# Designing a minibinder for BAG family molecular chaperone regulator 1

Our target is BAG family molecular chaperone regulator 1, from Actinopteri.

Target sequence: MTLGKSLKDMEERLTSYGVKEGCKLMMIGKRNSPEEEAELKKLKDIEKSVEQTAKKLEKVGGELTGLKNGFLAKDLQVEALGKLDHRVKTAAEQLMKTLEQIDALSVPENFSDCRMKKKGLVKTVQGFLAECDKIEACISDHLSKIQSKNLALAD

Starting binder: SAYDLEFQGRRFLLRLNRNGRLELVDKKSGEIIRPYQAADPKSRIIARFNYDGYSLDVIVLPPQ

Backbone model:
Amino acid sequence: MTLGKSLKDMEERLTSYGVKEGCKLMMIGKRNSPEEEAELKKLKDIEKSVEQTAKKLEKVGGELTGLKNGFLAKDLQVEALGKLDHRVKTAAEQLMKTLEQIDALSVPENFSDCRMKKKGLVKTVQGFLAECDKIEACISDHLSKIQSKNLALAD
Amino acid sequence: SAYDLEFQGRRFLLRLNRNGRLELVDKKSGEIIRPYQAADPKSRIIARFNYDGYSLDVIVLPPQ
């Protein structure tokens, strides 16, 4: 009973992967050459670097949300936003460099695993770069609101 | 709770994690292996995994 329900749930979600009812799944394997494994290692190391930058970006996002919901004086908000802006721009720069590193990898056509992992990693980095753009826009918007209020108070 | 698969006498479970992404589990060791590529709409391969020096493809076979 429980096993049969689990298989049915799996099949229903697998329709997003193009699996129709009545289809069977099979696993096929091919041993990687030492050369392909070496290239896969380079991509795995780059992936770890992307994960570290993604964690920094998540932290910036959380701190930005906290700042927007908090009660800091406007001068302190400007200072905190400036530091967050620097951190997100640094992360974006690292991601752009990483994208260049991935693009510079000369992956032989017959290293299909490496080529596919490279493509997936490019998509991941591009997604984080889009997130950086959103955070930068949010910071810029909040700074503009603070500056507008400061100008009004100067009179 | 998953779809059973086998490669060279080694048994695996293919399942979706809480985020709806595919995972492969080595039934003996409990190791969780994430795919390195999403499904290719132009092929029957729904996921590719790296395991123990192998490239493992999970493919869809058409119904009989």

Every structure here is computed, and every effect on binding is inferred from those models rather than measured.

## 1. Position 16

We begin with alanine in place of the binder's Leu16, a strand residue resting against the target's Met10. Predicted affinity hardly moves, so the starting design remains our incumbent. The alanine only grazes the target's Arg13, suggesting that the leucine's contact contributes little.

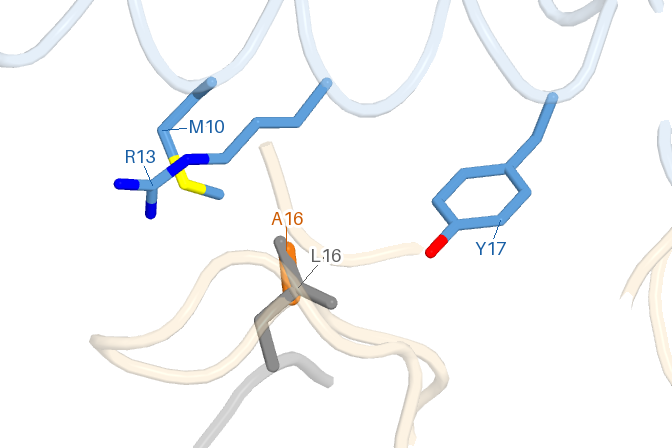
Alanine (orange) in place of Leu16 (gray), with the target's Met10, Arg13 and Tyr17 (blue). Throughout, dashed lines are the polar contacts of just the one model drawn; the description keeps to bonds found in a majority of the models.

## 2. Position 55

Now take leucine in place of Ser55. This serine sits on the binder's sixth strand, pairing backbones with the target's Lys30 and hydrogen-bonding to its Asp113. Predicted affinity falls. The mutant cannot be placed reliably on the target, so we have no contacts to explain why.

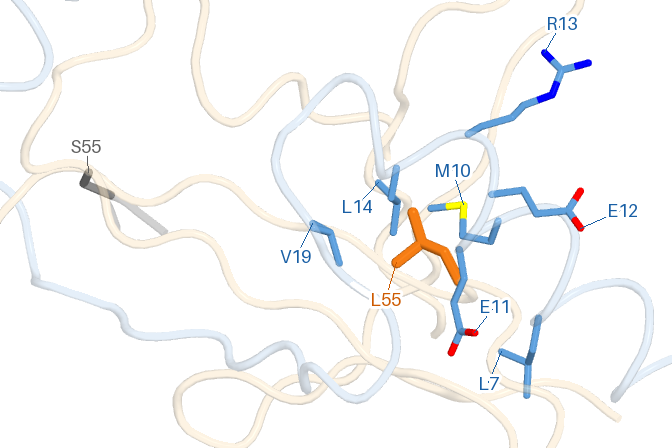
Leucine in place of Ser55, overlaid on the earlier design's pose, with target residues including Met10, Arg13 and Leu14.

## 3. Position 55

What about tryptophan in place of Ser55, that same partner of the target's Lys30 and Asp113? Predicted affinity rises sharply, and this mutant becomes the incumbent.

The backbone pairing survives. Tryptophan lies against the target's Lys30, Glu36, Leu40, Asp113, Cys114 and Lys117, and hydrogen-bonds to its Asn32 and Glu36. A broad ring with a polar nitrogen probably suits this mixed surface, bridging the target's strand and helices.

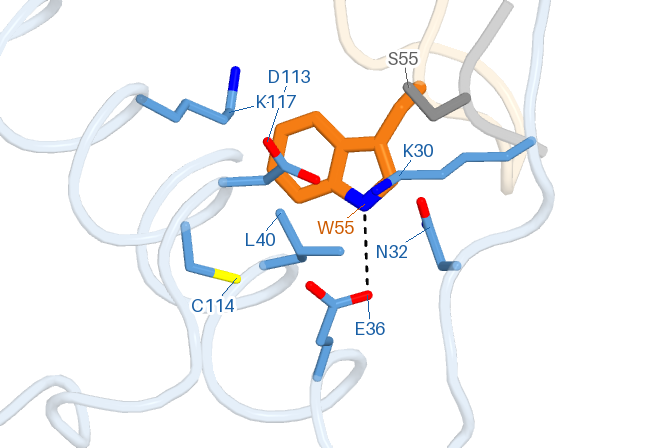
Tryptophan in place of Ser55, with target residues including Asn32, Glu36, Leu40 and Asp113.

## 4. Position 7

On the binder's first strand, we put asparagine in place of Phe7, which covers the target's Met27, Ile28 and Gly29. We see a decrease in predicted affinity. Asparagine reaches only Met27, and presumably lacks the ring's flat face for covering this stretch.

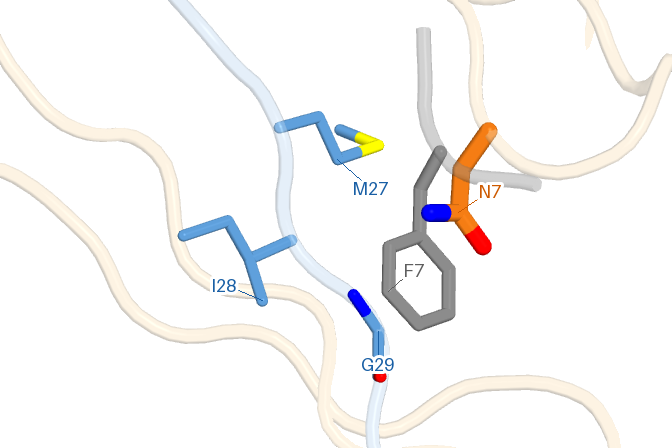
Asparagine in place of Phe7, with the target's Met27, Ile28 and Gly29.

## 5. Position 46

Next comes lysine in place of Ile46, a fifth-strand residue nestled against the target's Tyr17 and Leu25. Predicted affinity falls steeply. The lysine merely brushes the target's Tyr17 and Gly18 and loses Leu25. We have likely traded hydrophobic packing for a poorly accommodated charge.

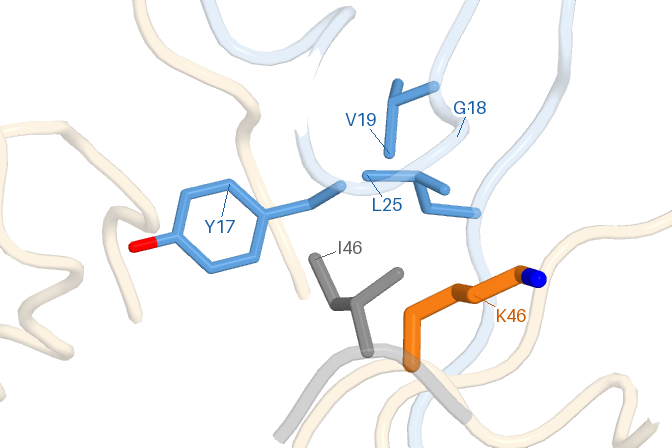
Lysine in place of Ile46, with the target's Tyr17, Gly18, Val19 and Leu25.

## 6. Position 55

Consider threonine in place of Trp55, whose ring reaches the target's Glu36, Leu40 and Asp113 through Cys114 to Lys117. Predicted affinity decreases, and tryptophan stays. Threonine preserves the backbone pairing and hydrogen-bonds to the target's Asn32 and Asp113, but those bonds apparently cannot replace the ring's packing.

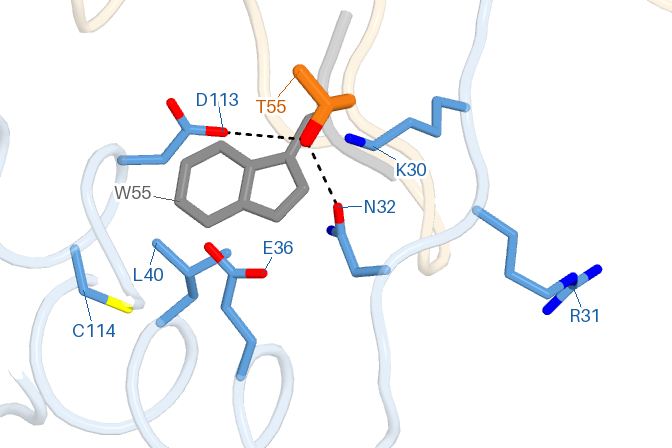
Threonine in place of Trp55, with target residues including Asn32, Leu40 and Asp113.

## 7. Position 39

In a binder loop, we try glutamate in place of Ala39, which lightly touches the target's Leu7 and Tyr17. The result is a large fall in predicted affinity.

Yet glutamate forms a salt bridge with the target's Arg13 and leans on its Tyr17. Elsewhere, contacts disappear, including the salt bridge from the binder's Arg18 to the target's Glu58. Those losses may outweigh the gain, though the local contacts leave the fall unexplained.

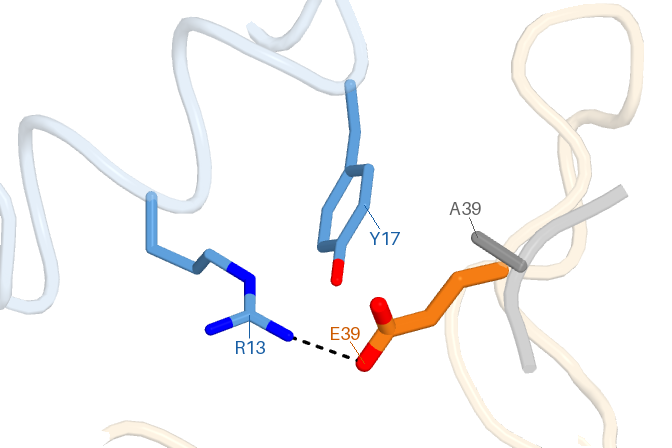
Glutamate in place of Ala39, with the target's Arg13 and Tyr17.

## 8. Position 5

Here we have alanine in place of Leu5, which lies on the binder's first strand, across the target's Leu25, Met26 and Met27. Predicted affinity decreases dramatically. No trustworthy binding arrangement emerges, but a reasonable guess is that a methyl group leaves this hydrophobic patch underfilled.

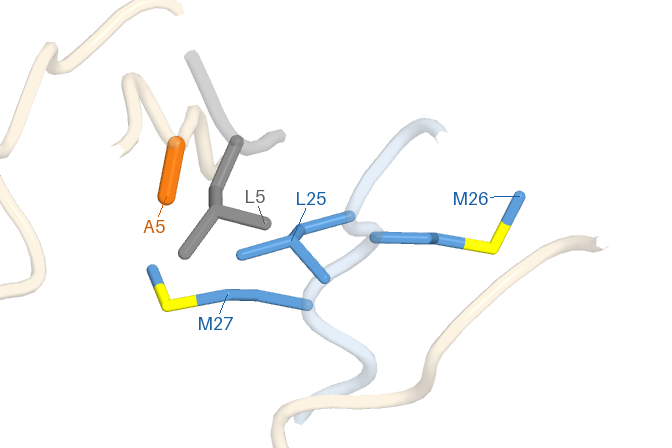
Alanine in place of Leu5, with the target's Leu25, Met26 and Met27.

## 9. Position 56

Back on the sixth strand, the mutation is arginine in place of Leu56, a residue touching the target's Met27. Down goes predicted affinity, by a wide margin. The mutant's position on the target is uncertain; a charge may be unwelcome beside that nonpolar methionine.

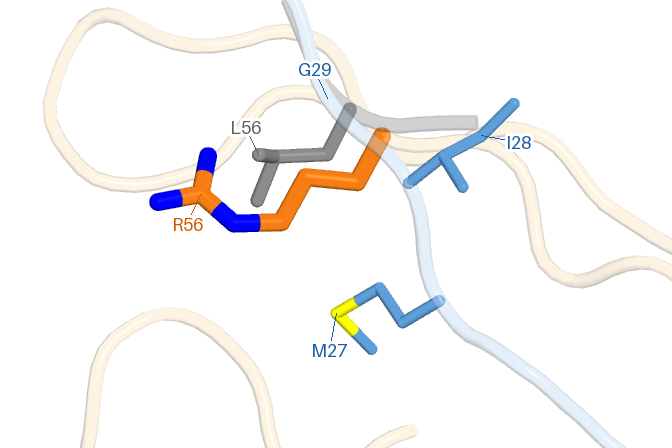
Arginine in place of Leu56, with the target's Met27, Ile28 and Gly29.

## 10. Position 57

One residue along, we put threonine in place of Asp57, whose backbone hydrogen-bonds to that of the target's Ile28. Predicted affinity increases, giving us a new incumbent that also retains Trp55.

Threonine keeps the backbone bond and adds side-chain packing against Ile28. Its branched shape favors strands, and its methyl probably suits that neighbor better than a carboxylate does. The binder's Asn50 also gains a hydrogen bond to the target's Lys44.

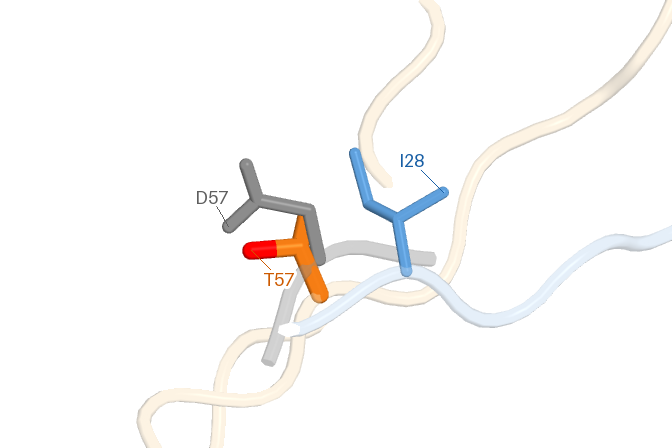
Threonine in place of Asp57, with the target's Ile28.

## 11. Position 55

With Thr57 installed, we revisit threonine in place of Trp55, which still spans the target's Asn32, Leu40 and Lys117. Predicted affinity falls heavily. Threonine hydrogen-bonds to the target's Asn32 and Asp113 but packs only against the latter, while the binder's Asn50 loses its bonds to the target's Asn32 and Lys44. Again, the ring's reach seems to matter.

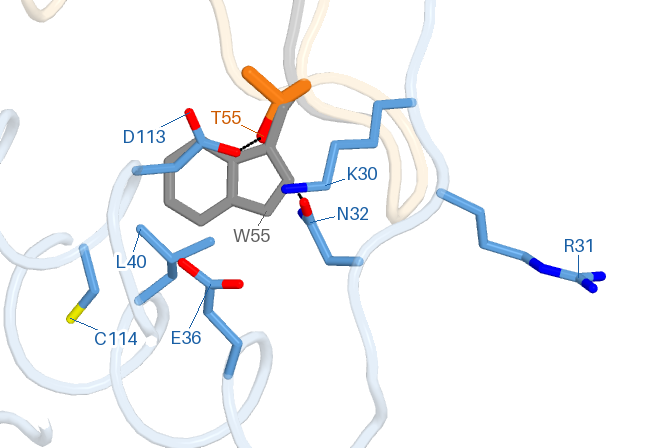
Threonine in place of Trp55, with target residues including Lys30, Asn32 and Asp113.

## 12. Position 7

Suppose we use histidine in place of Phe7, over the target's Met27, Ile28 and Gly29. Predicted affinity is essentially unchanged, and we keep phenylalanine. Histidine still touches Met27 and Gly29. Set beside the asparagine mutant, this suggests that a flat ring matters more here than strict hydrophobicity.

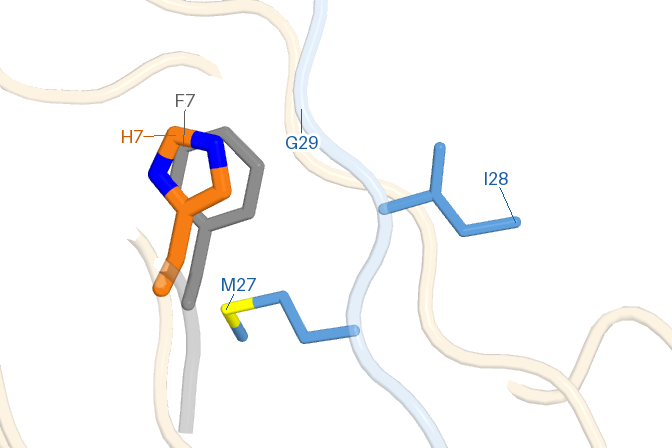
Histidine in place of Phe7, with the target's Met27, Ile28 and Gly29.

## 13. Position 37

Our next mutant has leucine in place of Gln37, a loop residue resting on the target's Met116. This time predicted affinity falls. Leucine keeps that contact and adds the target's Asp113, so lost local packing is no explanation. Perhaps a nonpolar group sits poorly beside that carboxylate.

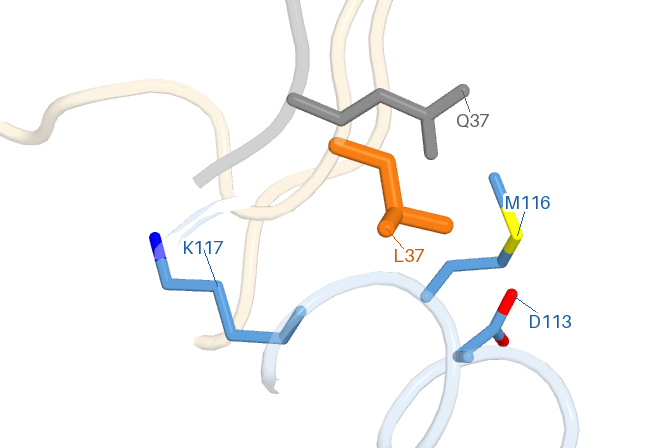
Leucine in place of Gln37, with the target's Asp113, Met116 and Lys117.

## 14. Position 54

Now for leucine in place of Tyr54. This sixth-strand tyrosine lies along the target's Lys30 and Arg31, and hydrogen-bonds to the arginine. Predicted affinity decreases substantially. Leucine retains only the packing against Arg31. An aromatic face and a hydroxyl likely complement these long, basic side chains in ways leucine cannot.

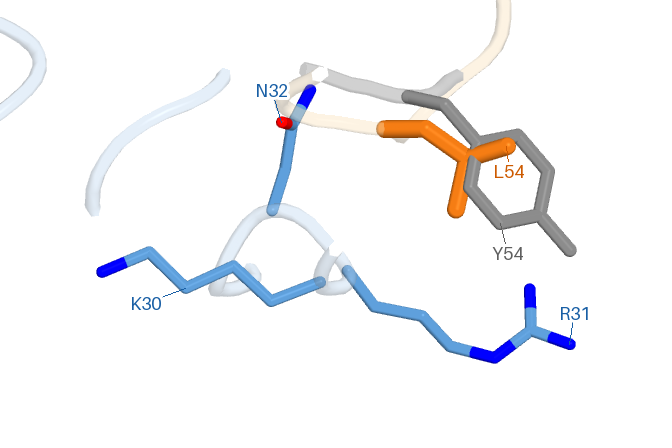
Leucine in place of Tyr54, with the target's Lys30, Arg31 and Asn32.

## 15. Position 59

Take leucine in place of Ile59, which meets the target's Met26 through both backbone pairing and packing. Predicted affinity holds steady, so the incumbent stands. The backbone bond remains while the side chain shifts to the target's Ile28, apparently exchanging one hydrophobic contact for a comparable one.

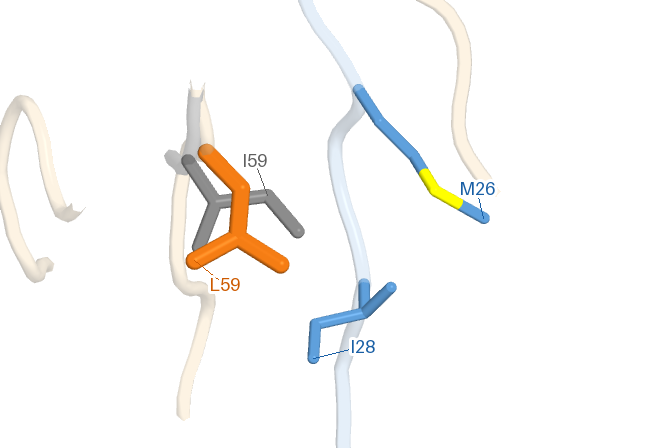
Leucine in place of Ile59, with the target's Met26 and Ile28.

## 16. Position 56

We turn to tyrosine in place of Leu56, the neighbor of the target's Met27. Predicted affinity rises, and this mutant takes over as incumbent, carrying Trp55 and Thr57 with it.

Tyrosine covers the target's Gly29 as well as Met27. Glycine leaves the backbone exposed, which may suit a flat, uncharged ring. Nearby packing also shifts: the binder's Phe49 gains contact with that methionine, while its Phe7 and Leu24 lose it.

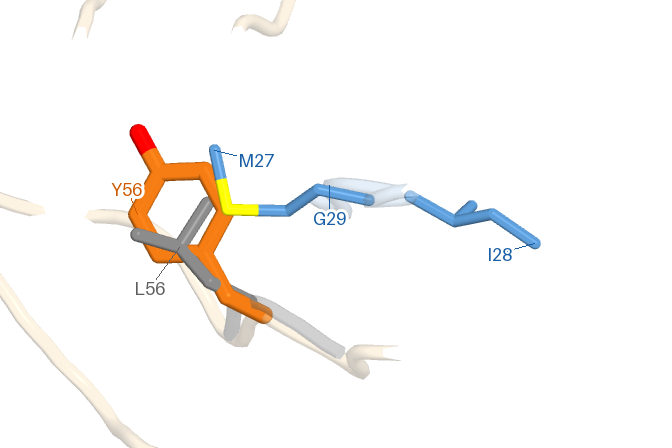
Tyrosine in place of Leu56, with the target's Met27, Ile28 and Gly29.

## 17. Position 39

Here is phenylalanine in place of Ala39, which in this incumbent just skims the target's Lys123. There is no appreciable change in predicted affinity, and alanine stays. The ring settles against the target's Tyr17, but the binder's Gly20 loses its backbone hydrogen bond to that residue, so the effects may cancel.

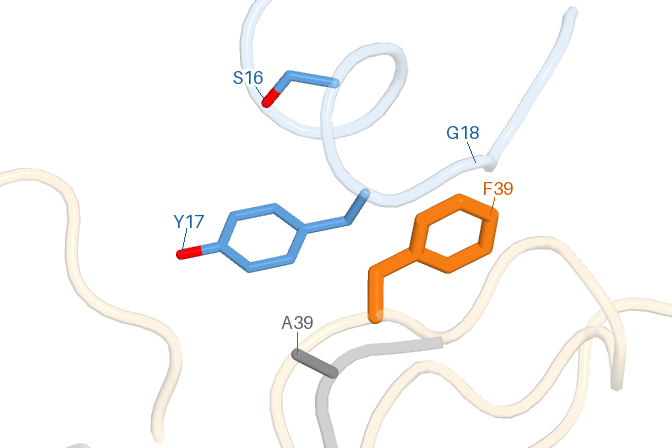
Phenylalanine in place of Ala39, the old binder overlaid on the new pose, with the target's Ser16, Tyr17 and Gly18.

## What this target wants

Our best design is mutant 16, with tryptophan in place of Ser55, tyrosine in place of Leu56 and threonine in place of Asp57. Its interface is modelled with confidence, and its predicted affinity is far above the starting binder's.

Final binder: SAYDLEFQGRRFLLRLNRNGRLELVDKKSGEIIRPYQAADPKSRIIARFNYDGYWYTVIVLPPQ

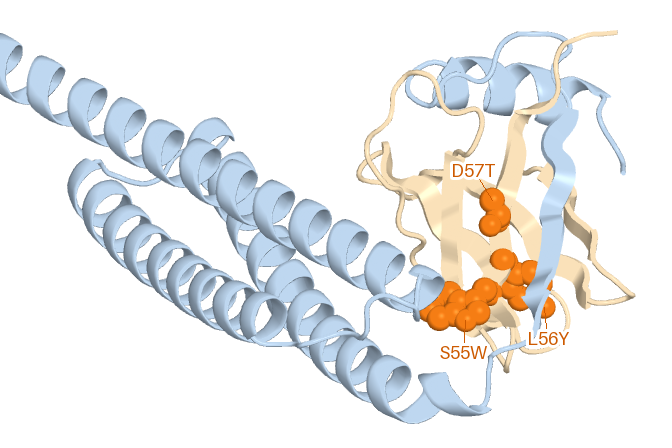
The final complex, target pale blue and binder pale orange, with side chains that differ from the start as orange spheres.

The predictions favor a binder whose sixth strand pairs with the target's strand, through backbone bonds from binder positions 55, 57, 59 and 61 to the target's Lys30, Ile28, Met26 and Lys24. Along that binder strand, they favor tyrosine at 54 beside the target's Arg31, tryptophan at 55 reaching its helices, tyrosine at 56 over its Met27 and Gly29, and threonine at 57. Isoleucine and leucine serve about equally at 59.

Around this core, they favor hydrophobic bulk at binder positions 5 and 46, near the target's Leu25, and a ring at 7. Position 16 tolerates alanine, and 39 accepts alanine or phenylalanine.

They disfavor shrinking the binder's Leu5, removing the rings at 7, 54 or 55, and introducing lysine at 46, arginine at 56, glutamate at 39 or leucine at 37. In these models, uncharged side chains shaped to cover the target's strand and its neighboring helices do best.